Q: A threonine on one of the target's helices stands out as a polar spot beside a patch of valines. The target is a DUF5615 domain-containing protein from Cyanophyceae, possibly just one domain of it: MRILLDECAPRPLKRELADYEIRTVTEMGWSGKKNGALLRLMNQEGFTVLLTTDQNLRYQQNLEQMDVAVIVLIAPSNRLADLVPLIPGVRDVLRTITSGQVVEVGAEQNVGEVER

The binder is a nanobody, starting from this sequence: QVQLQESGGGLVQAGGSLRLSCAASGRTDSINAMGWFRQAPGKEREFVAAIGRRYNIRYDADSVKGRFAISRDNAKNTVYLQMNSLKPEDTAVYYCAADEEAPYKLEESEVNYWGQGTQVTVSS

Here is the predicted structure of the unmutated complex.
Amino acid sequence: MRILLDECAPRPLKRELADYEIRTVTEMGWSGKKNGALLRLMNQEGFTVLLTTDQNLRYQQNLEQMDVAVIVLIAPSNRLADLVPLIPGVRDVLRTITSGQVVEVGAEQNVGEVER
Amino acid sequence: QVQLQESGGGLVQAGGSLRLSCAASGRTDSINAMGWFRQAPGKEREFVAAIGRRYNIRYDADSVKGRFAISRDNAKNTVYLQMNSLKPEDTAVYYCAADEEAPYKLEESEVNYWGQGTQVTVSS
Repeated sequence: MRILLDECAPRPLKRELADYEIRTVTEMGWSGKKNGALLRLMNQEGFTVLLTTDQNLRYQQNLEQMDVAVIVLIAPSNRLADLVPLIPGVRDVLRTITSGQVVEVGAEQNVGEVER
Repeated sequence: QVQLQESGGGLVQAGGSLRLSCAASGRTDSINAMGWFRQAPGKEREFVAAIGRRYNIRYDADSVKGRFAISRDNAKNTVYLQMNSLKPEDTAVYYCAADEEAPYKLEESEVNYWGQGTQVTVSS
């Protein structure tokens, strides 16, 4: 499994998944690519999971044909401190996600929520 | 151990909206994933949407993507399915489902608890 961290997310976030093979859009030289072009590049380079904060990807078509799944992070902001608390949920998704799936992690009410 | 009770079904015109609710009672602290399946006449039951407990992980079927929204109120042990832009093809009995082990993903053969079902009918 090779994970691509989309450029809309802070690059240091990949440290929270350092036990996975994870790369950033920037380190691949793919900055500014539109979603369709990005998915083709992912397929060509063997990336199977896109980790993003772009909620438009909820409606992305052709993911199964590209052998790609998408994880959309839903947080109050794209800042690292707001995204790190979602990482345990991302790990749960990574265990079972398959190509063609779009899975959302987090919600406004649940970010930093204390369970009681 | 756990009982699931659906509500909110009914008859609606195409393009309309309905909101389904599923309230869990009993040992609700043992429930992890919750969600919805549906069965149209003469068809197999199919997955609609699921939501996790801790991280609000959401996952829906391609056929409803962008039209249905699943949500959960853990304080009320209730899951909701907001159904917008309804089509005649959405006509089915909708079943609430709950699983004790899965963090968010519902596999029909592994679901621990089912509701009785609520009918949704979409007329043209």

How do they meet?

A: Every structure and binding effect here is a model's prediction, not an experimental finding. Numbering runs sequentially along each chain. The binder's CDR2 pairs its backbone with target Glu104 and Gly106, while CDR3 meets that threonine, Thr96, and the neighbouring Val93 and Val103.

Q: What does Y104R do in CDR3?

A: Predicted binding is far weaker. Binder Tyr104 rests on target Val93 and Val103 and hydrogen-bonds to Thr96, whereas the mutant has no reliable placement. A charged side chain probably suits those greasy valines poorly.

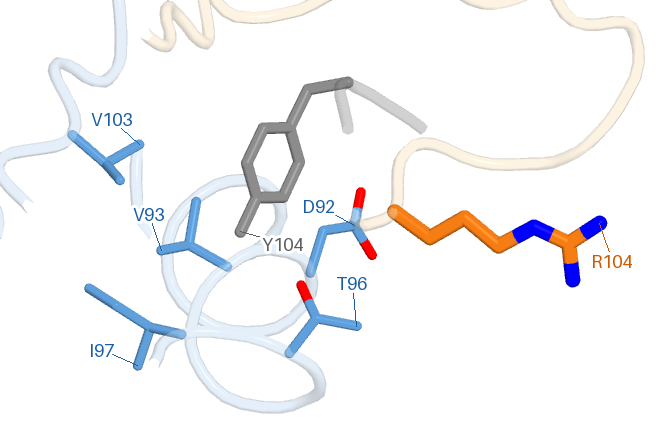
Y104R overlaid on the incumbent's pose, with the old side chain gray, the new one orange, and target residues including Val93, Thr96 and Val103 blue. Only one of the repeated predictions is pictured each time, with dashes for its possible hydrogen bonds; some don't hold up in repeat predictions, and the text doesn't count them.

Q: And R58V, in CDR2?

A: It weakens predicted binding. Valine keeps the backbone hydrogen bond to target Glu104 but loses the arginine's packing against that residue, presumably because it is too short.

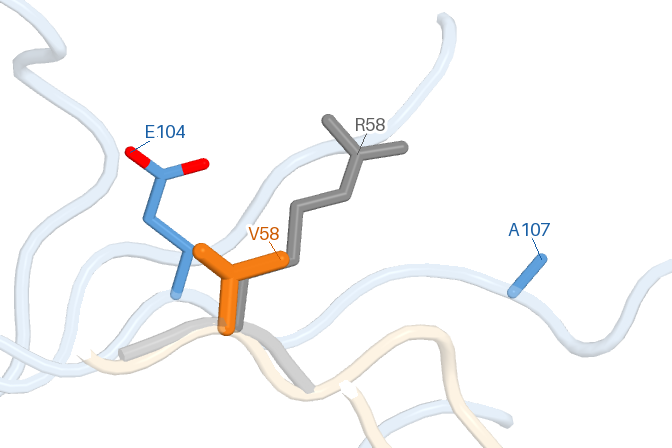
R58V beside target Glu104 and Ala107.

Q: What about Y59N, next door?

A: Much weaker binding is predicted. Binder Tyr59 lies against target Val103, and the mutant cannot be placed with confidence. A small polar amide is probably a poor substitute for the ring.

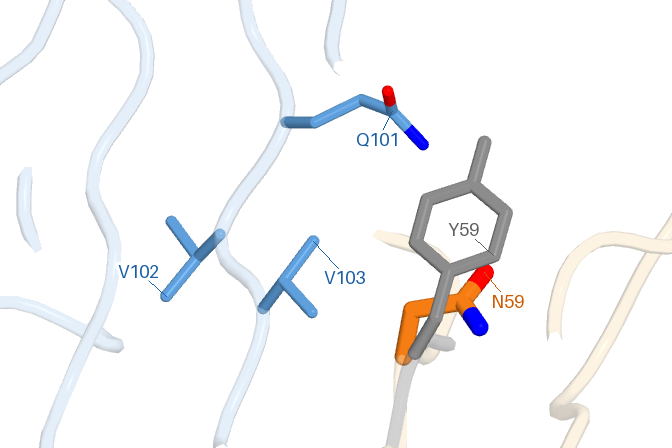
Y59N near target Gln101, Val102 and Val103.

Q: How does N56D+I57P fare, also in CDR2?

A: Predicted binding falls sharply. Binder Asn56 only grazes the target around Gly106, while Ile57 sits against target Gly89, Val93 and Val105. The mutant's pose is uncertain, and the effects of the new charge and the proline cannot be separated.

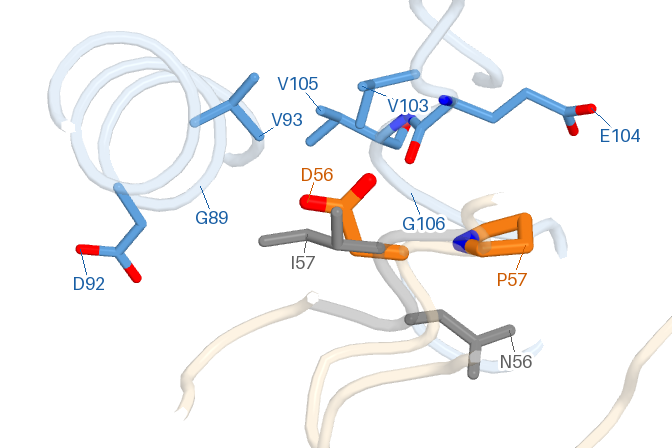
N56D+I57P overlaid on the incumbent's pose, near target Val93, Val105 and Gly106.

Q: What if K105D reverses a charge in CDR3?

A: The mutant is predicted to bind far more weakly. Binder Lys105 donates a hydrogen bond to the backbone of target Thr96, which an aspartate side chain cannot do. That may be why no dependable pose emerges.

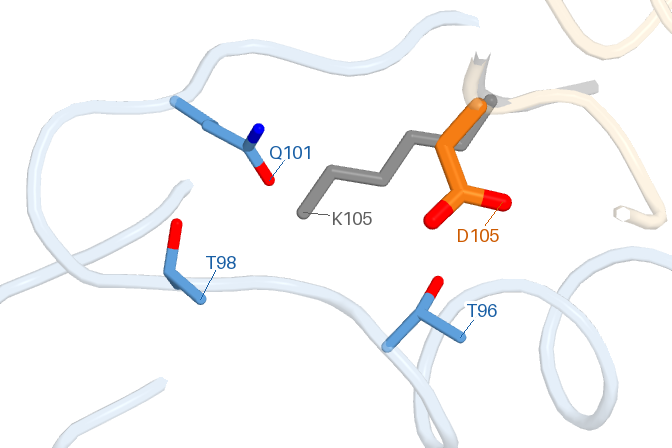
K105D beside target Thr96, Thr98 and Gln101.

Q: And R54N+Y104L, across both loops?

A: Computed binding is far weaker, with no settled pose. Binder Arg54 makes no lasting contact, so suspicion falls on losing Tyr104's ring and its hydrogen bond to target Thr96, though neither edit is isolated.

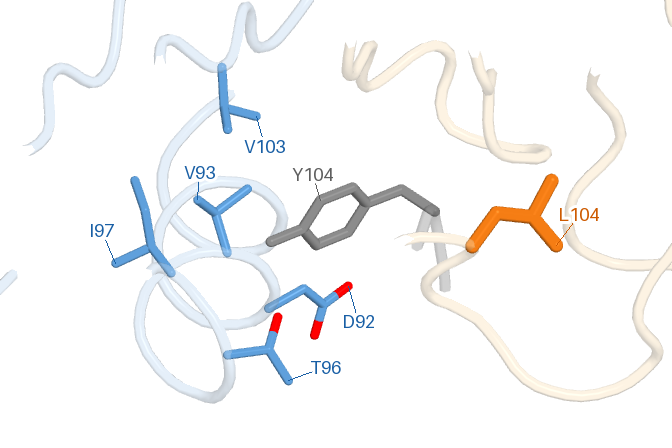
Y104L overlaid on the incumbent's pose, near target Val93, Thr96 and Val103.

Q: What comes of N56Y+I57P?

A: Predicted binding is stronger, and this mutant becomes the incumbent. Binder Tyr56 lies against target Gly106 and Ala107, small residues that plausibly leave room for a ring, while Pro57 only brushes the surface. The pose shifts: binder Tyr55 reaches target Leu86, and binder Arg58 gains a hydrogen bond to the target's Gly106 backbone and a salt bridge to Glu108. The credit belongs to the pair.

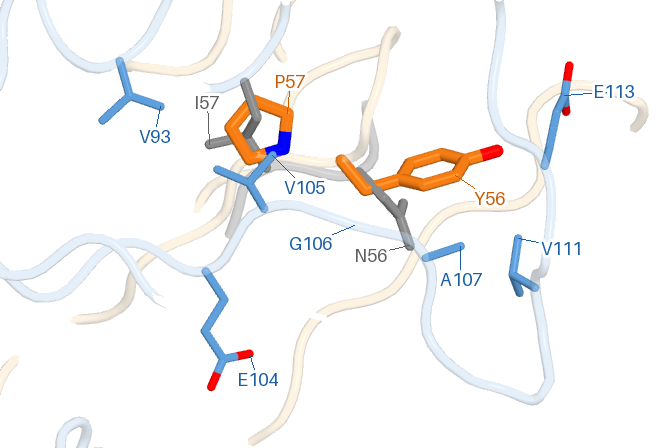
N56Y+I57P with target Val93, Val105, Gly106 and Ala107.

Q: What if Y56N restores the asparagine and leaves the proline?

A: That makes predicted binding far weaker than the incumbent's. Binder Asn56 hydrogen-bonds to the backbone of target Gly106, and the pose moves again. Binder Arg54 gains a salt bridge to target Asp92, but the contacts with target Leu86 and Glu108 disappear. So the tyrosine matters alongside proline, perhaps by holding CDR2 in position.

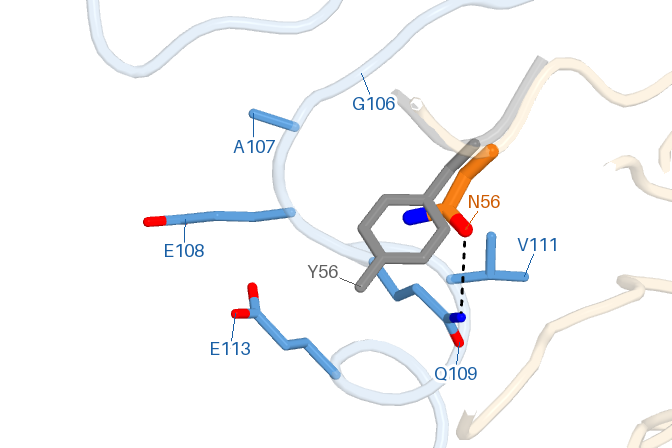
Y56N near target Gly106, Ala107 and Glu108.

Q: How about Y55L+Y56R?

A: Binding is predicted to be much weaker. In the incumbent, Tyr55 covers target Leu86, Pro88 and Gly89, and Tyr56 covers Gly106 and Ala107. The mutant has no trustworthy placement, possibly because these surfaces favor flat rings, but either edit could be responsible.

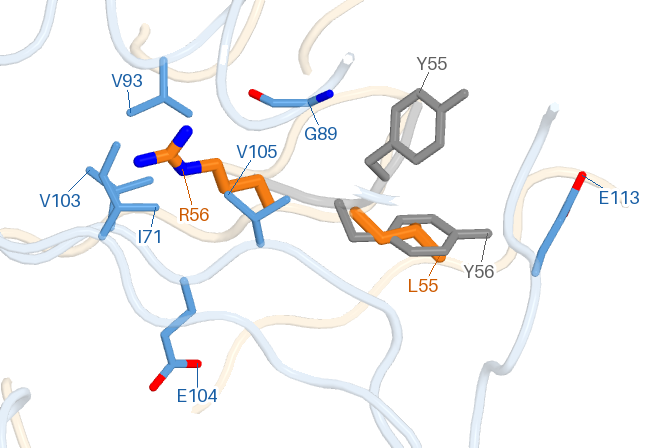
Y55L+Y56R overlaid on the incumbent's pose, near target Gly89, Val93 and Val105.

Q: Back in CDR3, what does Y104W do?

A: Predicted binding is far stronger, and the edit joins N56Y+I57P in the incumbent. Binder Trp104 keeps the tyrosine's contacts with target Val93 and Val103 and a hydrogen bond to Thr96. It adds packing against target Thr96, Ile97 and Gln101, plus a hydrogen bond to the Asp92 backbone. The larger indole seems to fill this mostly nonpolar patch better while still offering a polar group.

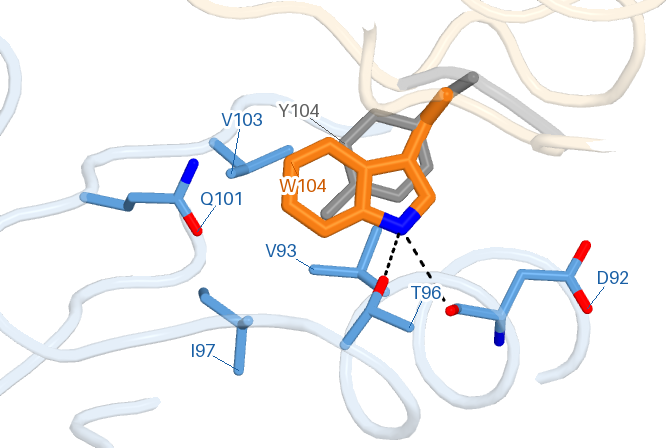
Y104W among target Asp92, Val93, Thr96, Ile97, Gln101 and Val103.

Q: And R58I on that background?

A: The prediction is much weaker binding, with the pose unresolved. In the incumbent, binder Arg58 forms salt bridges with target Glu104 and Glu108 and hydrogen-bonds to the Gly106 backbone. Isoleucine has neither the charge nor the reach that this acidic stretch appears to favor.

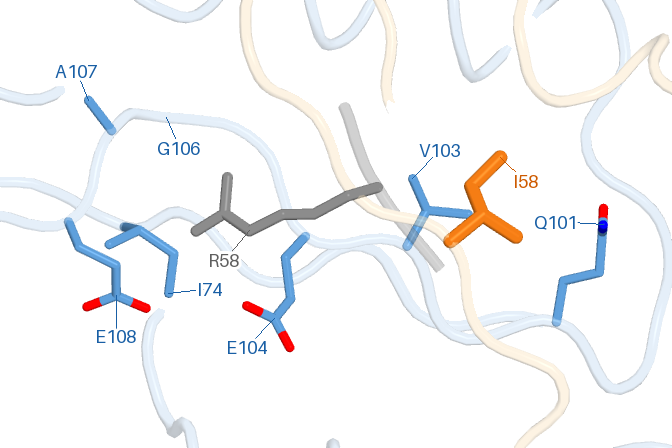
R58I overlaid on the incumbent's pose, near target Glu104, Gly106 and Glu108.

Q: What happens with Y56L+W104F?

A: Modelled binding weakens greatly, and no clear pose remains. Leucine removes the ring lying on target Ala107, while phenylalanine is smaller than tryptophan and has no side-chain donor to offer near target Asp92 and Thr96. Either loss could contribute.

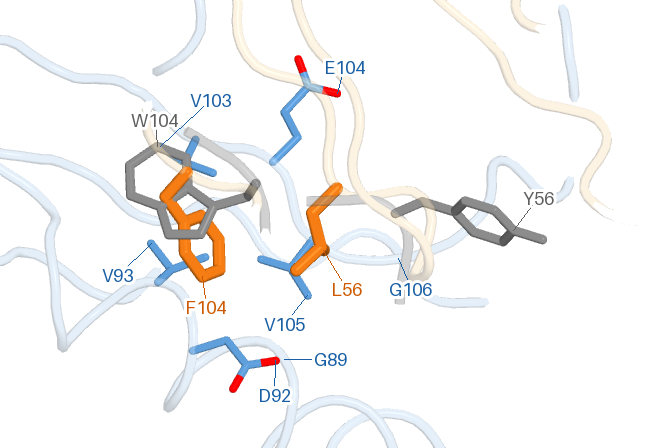
Y56L+W104F overlaid on the incumbent's pose, near target Asp92, Val93, Val103 and Gly106.

Q: What about K105G?

A: It leaves predicted binding far weaker and the placement uncertain. Glycine has no side chain to reach the backbone of target Thr96, and it may loosen CDR3. Since aspartate also does poorly, losing the lysine itself probably matters.

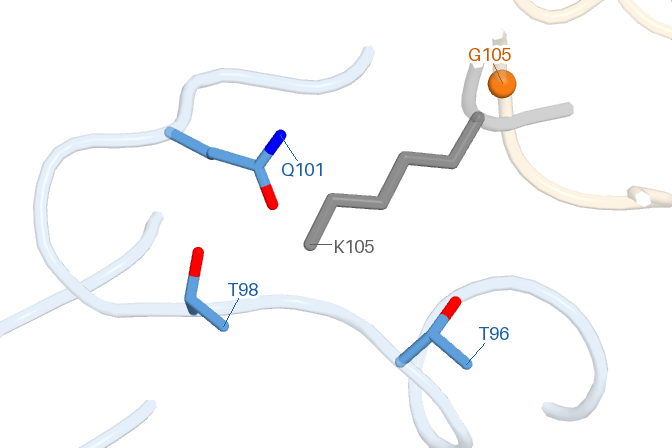
K105G overlaid on the incumbent's pose, near target Thr96, Thr98 and Gln101.

Q: How does R58L compare?

A: Far weaker binding is expected, without a convincing pose. Leucine cannot replace the salt bridges to target Glu104 and Glu108. Together with valine and isoleucine, it suggests that hydrophobic bulk is not enough here.

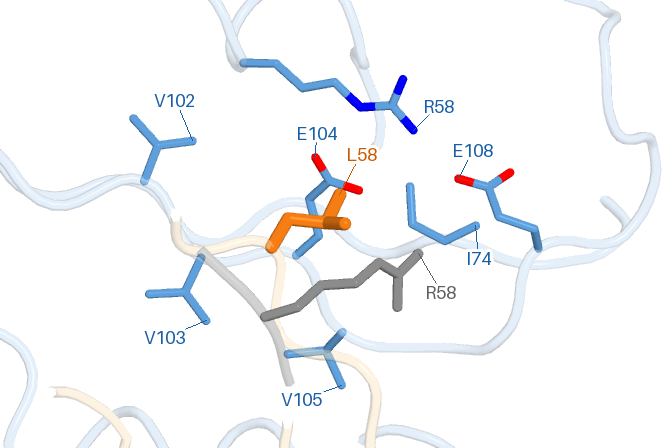
R58L overlaid on the incumbent's pose, near target Val103, Glu104 and Glu108.

Q: And D29S+Y56N, which brings in CDR1?

A: Predicted binding drops steeply, and the mutant cannot be placed reliably. Binder Asp29 makes no consistent contact, so losing Tyr56 from against target Ala107 is the likelier cause, though this pair cannot establish that.

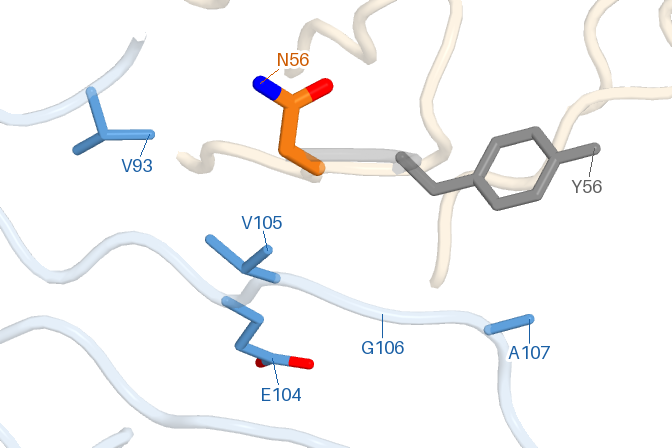
Y56N overlaid on the incumbent's pose, near target Val105, Gly106 and Ala107.

Q: What does Y55R do in CDR2?

A: Computed binding is much weaker, and the pose is in doubt. Binder Tyr55 rests on target Pro88 and Gly89 and pairs its backbone with Gly106. Arginine could in principle keep that backbone bond, so the likelier problem is trading a flat ring for a flexible, charged chain against the helix.

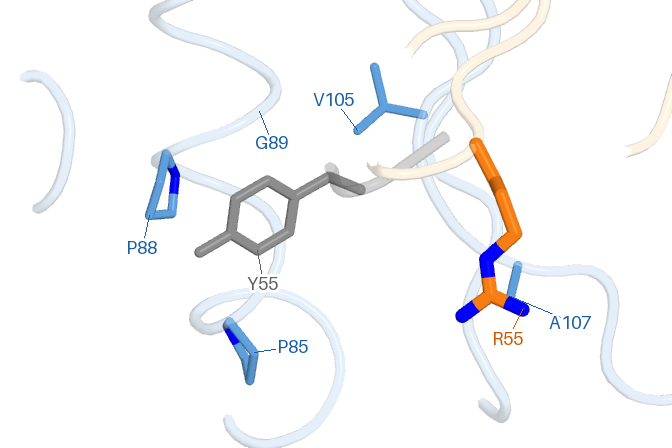
Y55R overlaid on the incumbent's pose, near target Pro85, Pro88 and Gly89.

Q: What does Y56N do alone, with binder Trp104 present?

A: Predicted binding is again far weaker, with no secure pose. D29S is therefore not needed for a large drop, and the tryptophan apparently cannot make up for the missing ring on target Ala107.

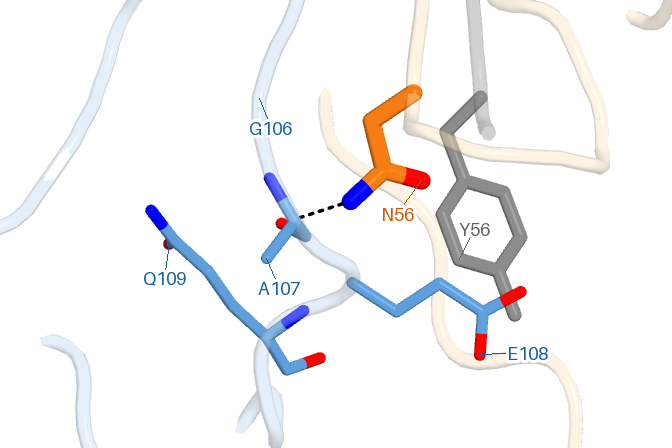
Y56N beside target Gly106, Ala107, Glu108 and Gln109.

Q: Which design comes out best overall?

A: The one carrying N56Y+I57P+Y104W, with far stronger predicted binding than the start and a confidently modelled interface. Its sequence is: QVQLQESGGGLVQAGGSLRLSCAASGRTDSINAMGWFRQAPGKEREFVAAIGRRYYPRYDADSVKGRFAISRDNAKNTVYLQMNSLKPEDTAVYYCAADEEAPWKLEESEVNYWGQGTQVTVSS

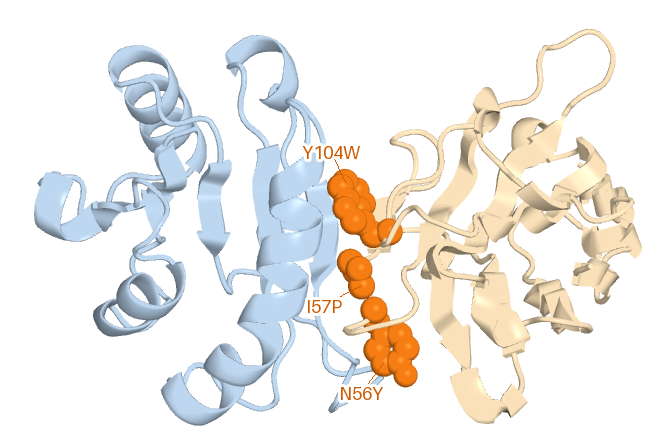
The whole final complex, with the target pale blue, the binder pale orange, and the side chains from N56Y+I57P+Y104W as orange spheres.

Q: So what does this target want from a binder?

A: In CDR3, the predictions favor a large ring that can also hydrogen-bond, Trp104, on the patch around target Val93, Thr96 and Val103, with binder Lys105 reaching the Thr96 backbone. In CDR2, they favor backbone pairing with target Glu104 and Gly106, supported by three tyrosines: Tyr55 on target Pro88 and Gly89, Tyr56 on Ala107, and Tyr59 on Val103. Binder Arg58 supplies a long, positive side chain for target Glu104 and Glu108. Binder Pro57 is carried along with Tyr56, but its own contribution is unknown.

The predictions disfavor swapping those rings for small polar or charged side chains, putting branched hydrophobic residues at binder position 58, and removing or reversing the charge at binder position 105.